# Shaping a minibinder against a Paenibacillus acyltransferase

The starting design is a 75-residue minibinder that lays a helix, the loop after it and several strands against an acyltransferase from Paenibacillus. Every structure and every verdict on binding here comes from computation, not from experiment.

Target sequence: MSGKITLGSYIHVAAYSALYGGDQGIFIEDFANISSRVSIYSISDDYSGETMTNPMVPEKYKHVTSEPIRIEKHSLIGSGSIVMPGVTIREGSSFGAFSFIKNDSNEWSINAGIPSKELKKRSMQALVLEQKWLEERGGLE

Starting binder: SSKELVATVELVDPDAEGATEKLEIYELDDDTYEVYVYRNGVKEDSYRITRDEAREFLSAALNHSGGDLDISVKL

Backbone model:
């Protein structure tokens, strides 16, 4: 992990996952689940071939994207997935293994692929279970 | 005429559940690539992508793997 990283409650980040927050940051909300070897880049080089990428090259020949990443409540990011700068992973969205995540997701969606695309709606049952669990823990609302 | 394996991306070690994960990319023609995703040796997904989509993904994966993924590319 490096750079600015802000974490909510009940977050799981599995082994070997890399979070590069940079100056703009990575913001992860409650109950987010990040599987093994996920890479989250708030700062990234240009891979299109339109600019150079070597760190020893003057800045005028490079384009480095630095934009915040938000990973909202109850999201699930499958193993080996890559999250690019500026992406918002919206509440409850899930991603299959090796997803290439370049664009915002829709809430409570199931996504996969290169680049990732919505396949179908995801059950919102996690919200029901969260409320039940919190009530059991605290005896409060 | 036949598809050719051009990239493999694999977790170096099993995940927290003890599962293996692997992705294979095959070239069908100069702009059509077929992706297979496996969990514990069982194909979970398959789909097609363009050459540019494959190149962008593999470039991103190679630049931040740090040895956490086993990546082989043949182009």
């Amino acid at each position: 992990m490096s750079g600015k990283i802000t974490l909510g409650s009940y977050i799981h980040v599995a082994a070997y996952s890399a979070l590069y927050g940079g100056d703009q940051g990575i913001f992860i909300e409650d109950f987010a689940n990040i599987s093994s070897r996920v890479s989250i880049y708030s700062i990234s080089d240009d891979y299109s071939g339109e600019t150079m990428t070597n760190p020893m090259v003057p800045e005028k020949y490079k384009h480095v994207t630095s934009e915040p990443i938000r990973i909202e409540k109850h999201s699930l990011i499958g193993s080996g997935s890559i999250v690019m700068p500026g992406v918002t992973i919206r509440e409850g969205s899930s991603f299959g293994a090796f997803s290439f995540i370049k664009n915002d997701s829709n809430e409570w969606s199931i996504n996969a692929g290169i680049p990732s695309k919505e396949l179908k709606k995801r059950s919102m049952q996690a919200l029901v279970l969260e409320q039940k669990w919190l009530e059991e823990r605290g005896g409060l609302e | 005429s036949s598809k050719e394996l051009v990239a493999t991306v694999e977790l170096v070690d099993p995940d927290a559940e003890g599962a293996t994960e692997k992705l294979e990319i095959y070239e069908l023609d100069d702009d059509t690539y077929e992706v297979y995703v496996y969990r514990n040796g069982v194909k979970e997904d398959s789909y097609r992508i363009t050459r540019d989509e494959a190149r962008e993904f593999l470039s991103a994966a190679l630049n931040h793997s740090g040895g956490d993924l086993d990546i082989s590319v043949k182009l």

On the binder's helix, Phe57 rests against target Ile82, Phe100 and Ile114, while Glu56 forms a salt bridge with target Lys102. In the following loop, binder His64 hydrogen-bonds to target Ser39 and Tyr41. From the strands, binder Val9, Glu21 and Leu23 gather around target Phe98, and binder Asp13 pairs with target Arg37.

Each round applies several mutations to the parent sequence, meaning the best design so far, and is judged against it.

## The helix and neighboring loops

Round 1, V12E+E53F+H64I, underperforms in silico. No reliable pose emerges, so the new contacts are unknown. Isoleucine cannot make the side-chain hydrogen bonds that binder His64 offers target Ser39 and Tyr41, which may matter, though the binder residue against target Pro115 changes too.

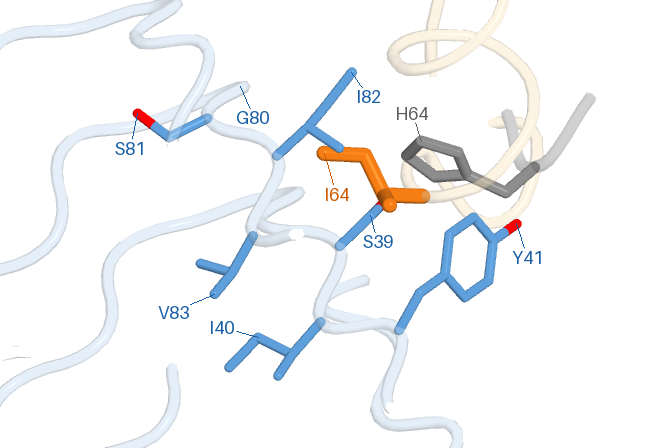
H64I overlaid on the parent pose near target Ser39, Tyr41 and Ile82, with the old side chain gray, the new one orange and target residues blue. In every panel, a dashed line is a polar contact in that particular model; only those that persist from model to model count as bonds in the text.

In round 2, K22F+E56D+N63I is disfavored by the calculation and cannot be placed with confidence. Aspartate keeps the charge of binder Glu56 but may be too short to reach target Lys102. Isoleucine also removes a polar group beside target Tyr47.

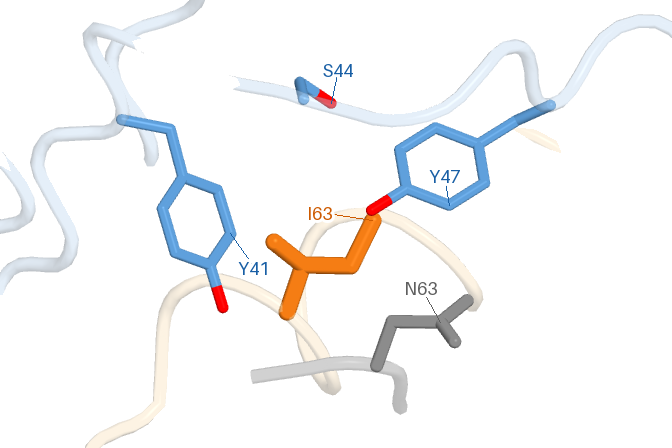
N63I overlaid on the parent pose, with target Tyr41, Ser44 and Tyr47.

Round 3 tries D15P+A61K, which underperforms in silico and yields no dependable pose. Binder Asp15 only grazes target Ser36 and Ser79, and binder Ala61 only grazes target Ile82, so lost contacts explain little. A stiffened loop or a charge beside hydrophobic Ile82 could be responsible.

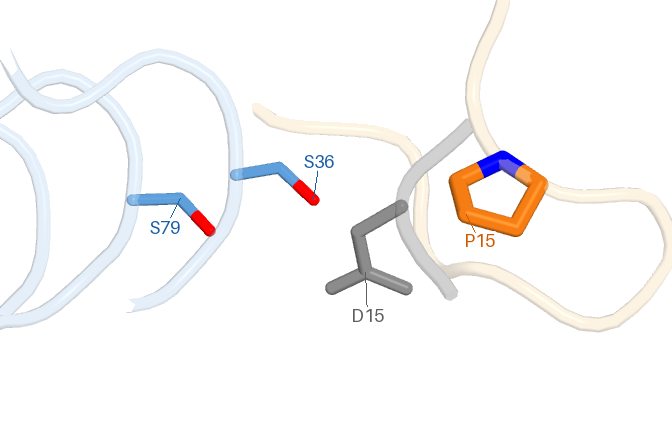
D15P overlaid on the parent pose, with target Ser36 and Ser79.

The calculation disfavors D15L+F57P+D68P in round 4, and the pose is uncertain. Proline at binder position 57 removes the aromatic ring from the target's hydrophobic patch and probably distorts the helix. The other proline replaces binder Asp68, which lies against target Tyr16 and Arg37.

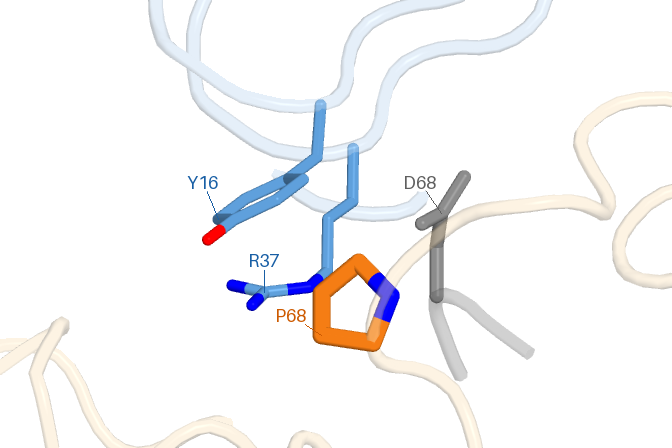
D68P overlaid on the parent pose, with target Tyr16 and Arg37.

Round 5, D15N+F57K+H64L, underperforms in silico, again without a credible pose. Lysine would bring a charge to target Ile82, Phe100 and Ile114, while leucine lacks the polar ring of binder His64. Either could be costly.

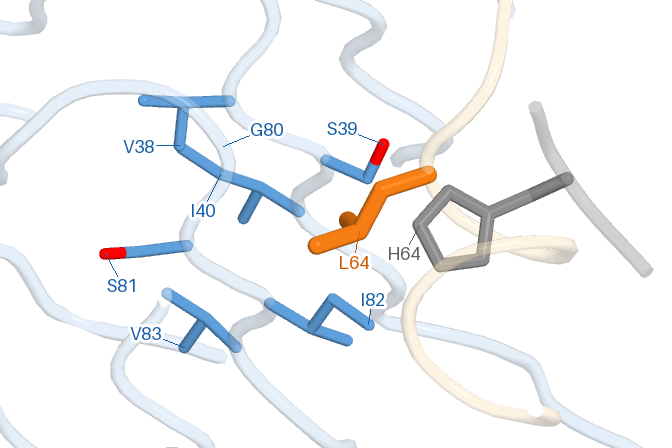
H64L overlaid on the parent pose, with target Ser39, Ile40 and Ile82.

In round 6, A61L+N63K outperforms the start in silico by a wide margin and becomes the parent sequence. Binder Leu61 sits against target Ile82, which alanine hardly reached, and its backbone hydrogen-bonds to target Arg37. Binder Lys63 keeps the contact with target Tyr47, adding a hydrogen bond to it and a salt bridge to target Asp45.

Nearby, the backbone of binder Ala60 bonds to target Tyr41, and binder Leu11 and Phe57 reach target Phe98. Binder Asp13 loses its bonds to target Arg37, and binder His64 loses a hydrogen bond to target Tyr41. Both new side chains seem to suit their neighbors, but their shares of the gain cannot be separated.

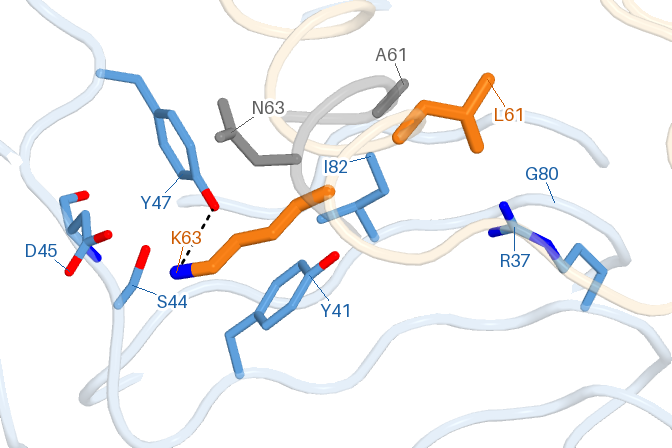
N63K and A61L, with target Arg37, Asp45, Tyr47 and Ile82.

## The first strand and the helix face

Round 7, L11F+A60L, is disfavored by the calculation. Binder Phe11 adds contacts with target Ser79 and Gly80, and binder Leu60 reaches target Met84. However, the backbone bond from position 60 to target Tyr41 disappears, as do hydrogen bonds from binder Leu61 and His64 to target Arg37. The bulkier residue at 60 may push the helix out of position.

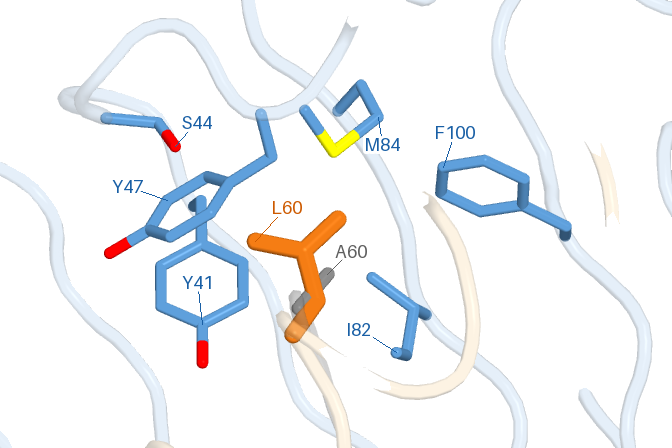
A60L, with target Tyr41, Tyr47, Ile82, Met84 and Phe100.

L11N+A60L+L69V, in round 8, underperforms heavily in silico and has no trustworthy pose. Leucine at 60 returns, now with a polar asparagine facing target Phe98 and a shorter valine facing target Arg37. Poorer packing at those sites may compound any crowding on the helix.

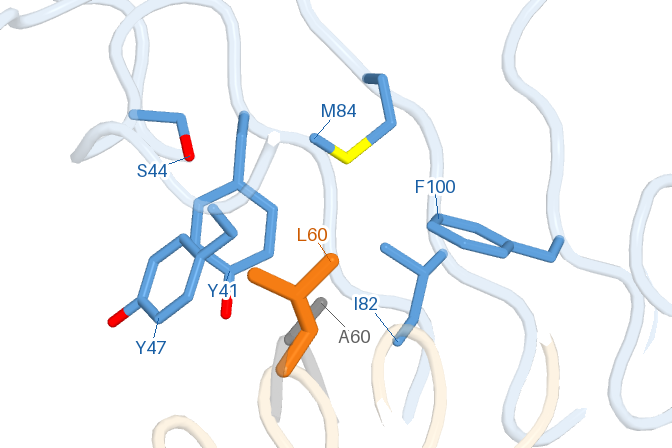
A60L, with target Tyr41, Ser44, Ile82 and Phe100.

The calculation disfavors round 9, K63W+H64W+G66W. The tryptophans all find the target, with 63 on Asp45, 64 on Tyr20 and Tyr41, and 66 on Ala18. Yet the salt bridge from binder Lys63 is gone, along with the hydrogen bonds from binder His64 to target Arg37 and Ser39. Binder Ala60 also leaves target Tyr41 and Ile82. Aromatic bulk appears a poor exchange for these interactions.

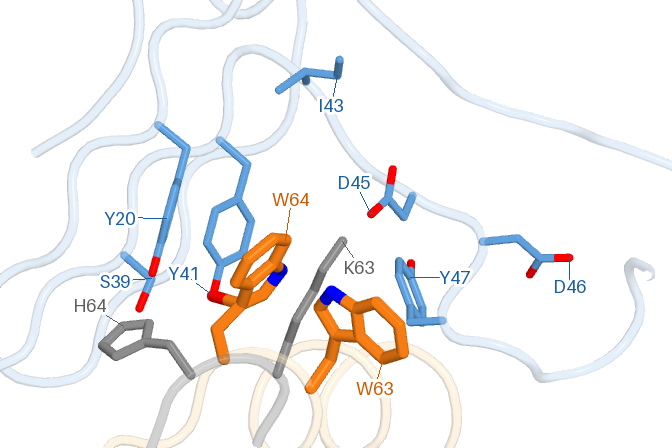
H64W and K63W, with target Tyr20, Ser39, Tyr41, Asp45 and Tyr47.

Round 10, L11F+V12I+G67P, outperforms the parent sequence in silico and replaces it. Binder Phe11 retains leucine's contacts with target Arg37 and Phe98 and spreads over target Ser36, Ser79 and Gly80. Binder Ile12 merely brushes target Tyr16, and binder Pro67 makes no lasting contact, though it may stiffen its loop. Binder Val37 joins the group around target Phe98, while binder Leu61 loses its bond to target Arg37. Since L11F also appears in round 7, A60L becomes the likelier liability there.

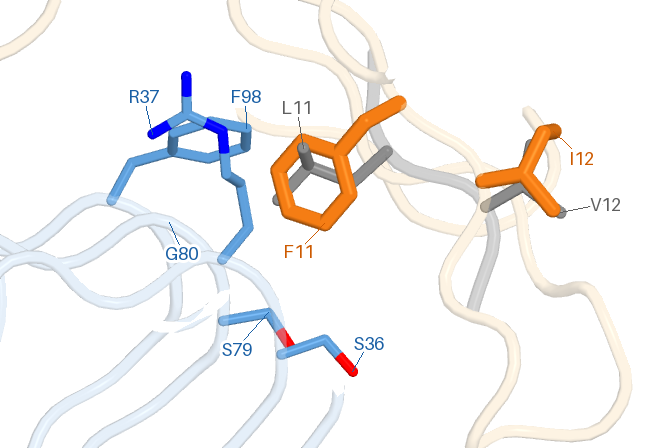
L11F and V12I, with target Ser36, Arg37, Ser79, Gly80 and Phe98.

In round 11, F57T+S59T+L69I is strongly disfavored by the calculation, with no settled pose. Threonine is too small to span target Ile82, Phe98, Phe100 and Ile114 as binder Phe57 does. Both threonines also branch close to the backbone, which helices tend to tolerate poorly.

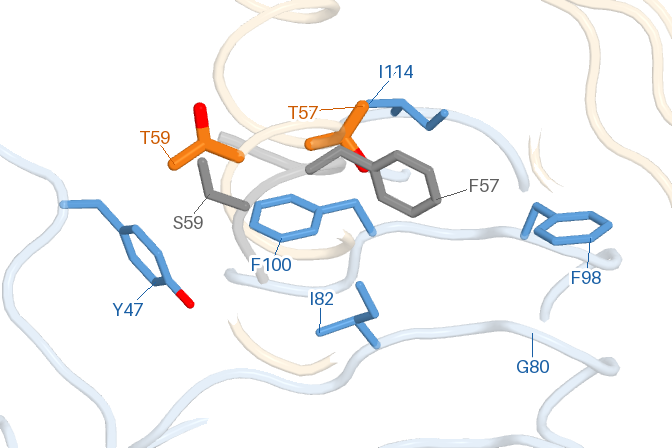
F57T and S59T, with target Tyr47, Ile82, Phe98, Phe100 and Ile114.

Round 12 brings E53R+F57N+K63L, which underperforms by a large margin in silico and cannot be positioned reliably. Asparagine puts a small polar group on the same hydrophobic patch, and leucine cannot pair with target Asp45. Proline, lysine, threonine and asparagine at binder position 57 have each accompanied an uncertain pose, suggesting that the ring is an anchor.

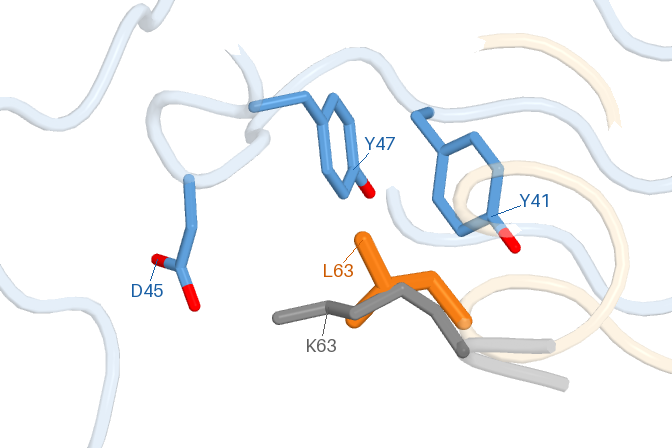
K63L overlaid on the parent pose, with target Tyr41, Asp45 and Tyr47.

## The rim of the interface

P14E+S59A, in round 13, is disfavored by the calculation. Binder Pro14 lies against target Ala15 and Tyr16, whereas glutamate only skims Tyr16. Binder Ala59 preserves the contact with target Tyr47, but binder His64 parts from target Arg37. The proline's compact ring may help seat this edge.

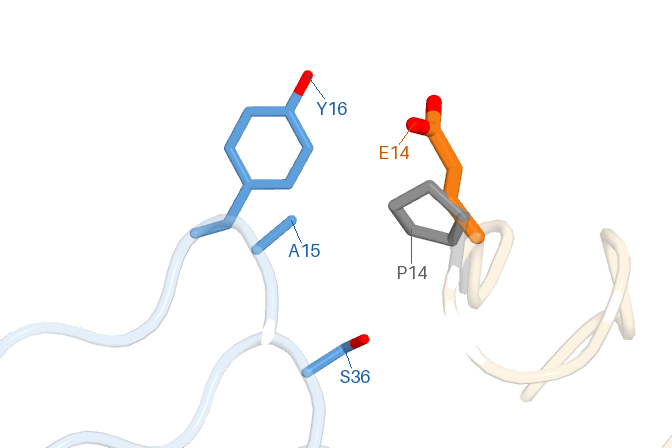
P14E, with target Ala15, Tyr16 and Ser36.

Round 14, Y47H+D68G+L69M, underperforms in silico. Binder His47 still touches target Gly113 and trades packing on target Ile114 for a hydrogen bond to its backbone. Binder Met69 stays on target Arg37, but glycine at 68 gives up the salt bridge to that arginine and the contact with target Tyr16. Binder Pro14 also leaves the target. New hydrogen bonds from binder His64 and Pro67 apparently fail to compensate.

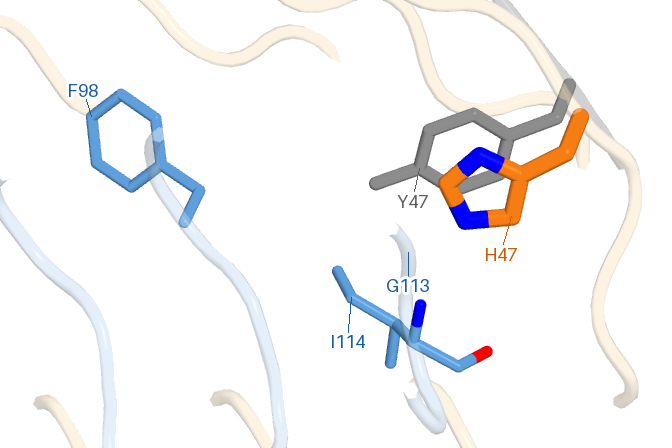
Y47H, with target Phe98, Gly113 and Ile114.

The calculation favors E21M+Y47Q+E53Y in round 15, making it the parent sequence. Binder Met21 lets go of target Ser79 but offers target Phe98 an uncharged, greasy neighbor. Binder Tyr53 takes over the contact with target Pro115, and aromatic rings often pack well on proline. Binder Gln47 hydrogen-bonds to the backbone of target Ile114. Histidine makes that bond in round 14 too, so the bond alone does not guarantee a gain, and no single mutation can be credited.

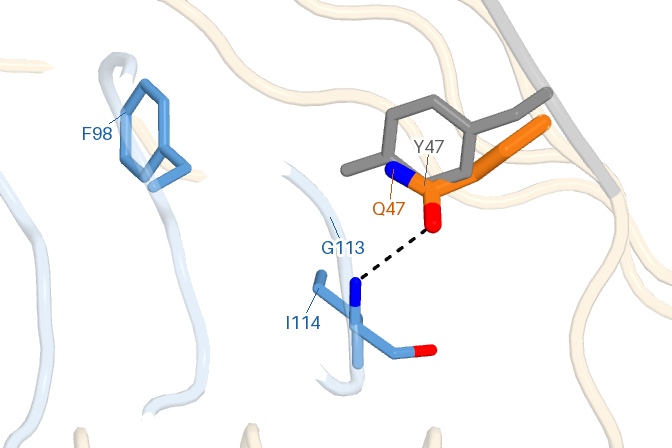
Y47Q, with target Phe98, Gly113 and Ile114.

In round 16, M21Q+K63R+L69M underperforms sharply in silico and gives no reliable pose. Glutamine returns a polar group to target Phe98. Arginine keeps the charge of binder Lys63, but its broad tip may fit poorly beside target Tyr41 and Tyr47. Without a pose, the size of the drop remains unexplained.

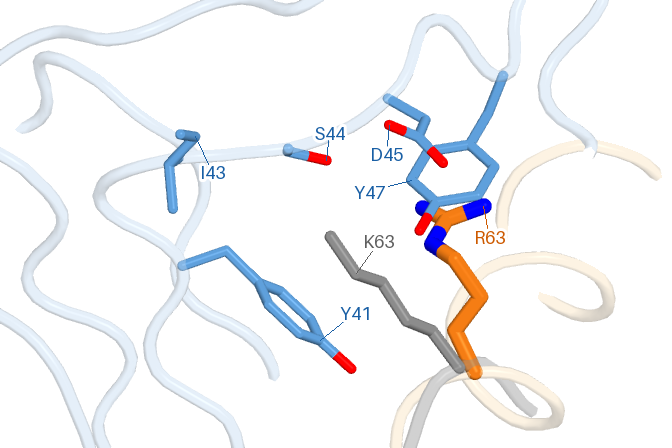
K63R overlaid on the parent pose, with target Tyr41, Asp45 and Tyr47.

## The loop beside target Arg37

Round 17, K22V+S65L+D68E, is heavily disfavored by the calculation. Binder Val22, like lysine, scarcely meets target Phe98, and binder Leu65 gains a contact with target Ser39. Binder Glu68 keeps the salt bridge to target Arg37 but no longer lies against target Tyr16. Binder Ala60 loses target Tyr41 and Ile82, and binder Lys63 also leaves Tyr41, suggesting that longer loop side chains displace the helix.

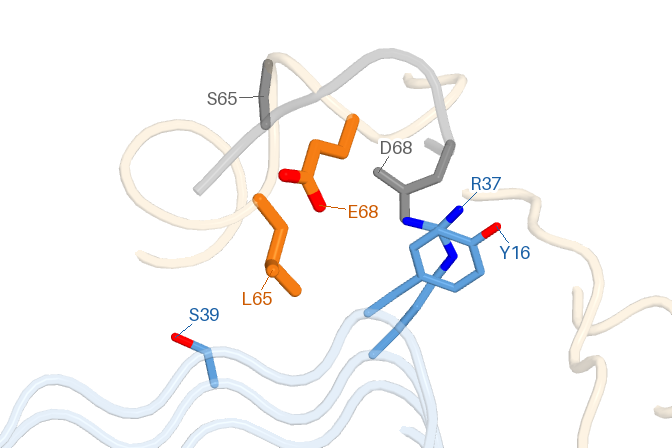
D68E and S65L, with the old binder overlaid on the new pose beside target Tyr16, Arg37 and Ser39.

Q47T+S65E+D68N, in round 18, greatly underperforms in silico. Binder Thr47 makes no stable contact, probably being too short to reach target Gly113 and Ile114. Neutral Asn68 on the binder forfeits the salt bridge and only grazes target Tyr16 and Arg37. Binder Glu65 adds a backbone bond to target Tyr20, but hydrogen bonds from binder Asp15 to target His12 and from binder His64 to target Arg37 vanish.

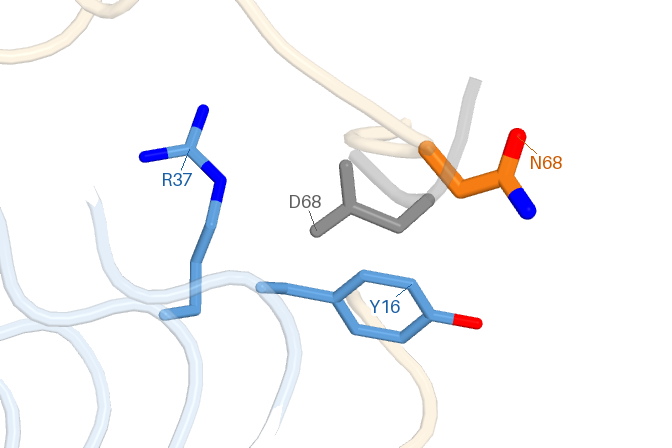
D68N, with target Tyr16 and Arg37.

The calculation strongly disfavors P14I+H64M+G66D in round 19. Binder Ile14 touches target Ala15 and Tyr16, and binder Asp66 forms a salt bridge with target Arg37. Binder Met64 rests on target Ala18 and Tyr20 but keeps none of histidine's hydrogen bonds to target Tyr16, Arg37 and Tyr41. Binder Asp68 stops packing against the target as well, so the new charge pair seems to come at the expense of the loop's fit.

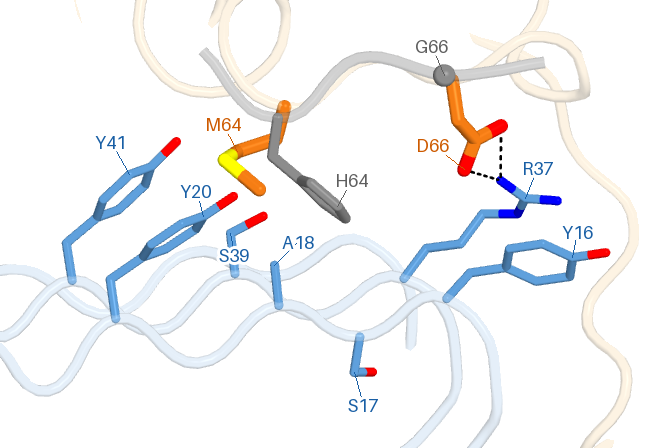
H64M and G66D, with target Tyr16, Ala18, Tyr20, Arg37 and Tyr41.

## What the target asks of a binder

The best design comes from round 15 and carries L11F+V12I+E21M+Y47Q+E53Y+A61L+N63K+G67P. It far outperforms the start in silico, and its interface is predicted with confidence.

Final binder: SSKELVATVEFIDPDAEGATMKLEIYELDDDTYEVYVYRNGVKEDSQRITRDYAREFLSALLKHSGPDLDISVKL

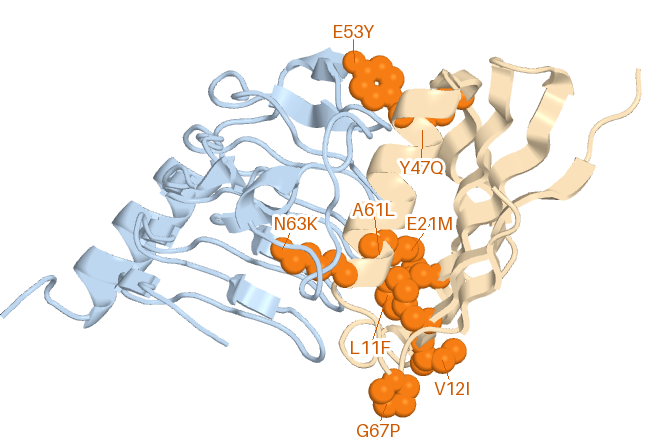
The whole final complex, with the target pale blue, the binder pale orange and side chains that differ from the start as orange spheres.

The predictions favor hydrophobic cover over target Ile82, Phe98, Phe100 and Ile114. Binder Phe57 spans this patch, Leu61 supports it at Ile82, and binder Val9, Phe11, Met21, Leu23 and Val37 surround Phe98. A small alanine at binder position 60 appears to let the helix approach target Tyr41.

Around that patch, the calculations prefer polar groups of the right length: binder His64 near target Tyr16, Arg37 and Tyr41, binder Asp68 paired with target Arg37, and binder Glu56 paired with target Lys102. Binder Lys63 lies against target Tyr41 and Tyr47, although its earlier salt bridge to Asp45 is absent from the final model. At the edges, binder Gln47 reaches the backbone of target Ile114, binder Tyr53 covers target Pro115, and binder Pro14 meets target Tyr16.

Because mutations always come in groups, these preferences are inferences. On the binder, the predictions argue against losing the ring at 57, enlarging 60, replacing Lys63, putting a hydrophobic residue at 64, or changing the length or charge of Asp68. Added contacts are not expected to strengthen binding when they unseat the helix or the loop that follows it.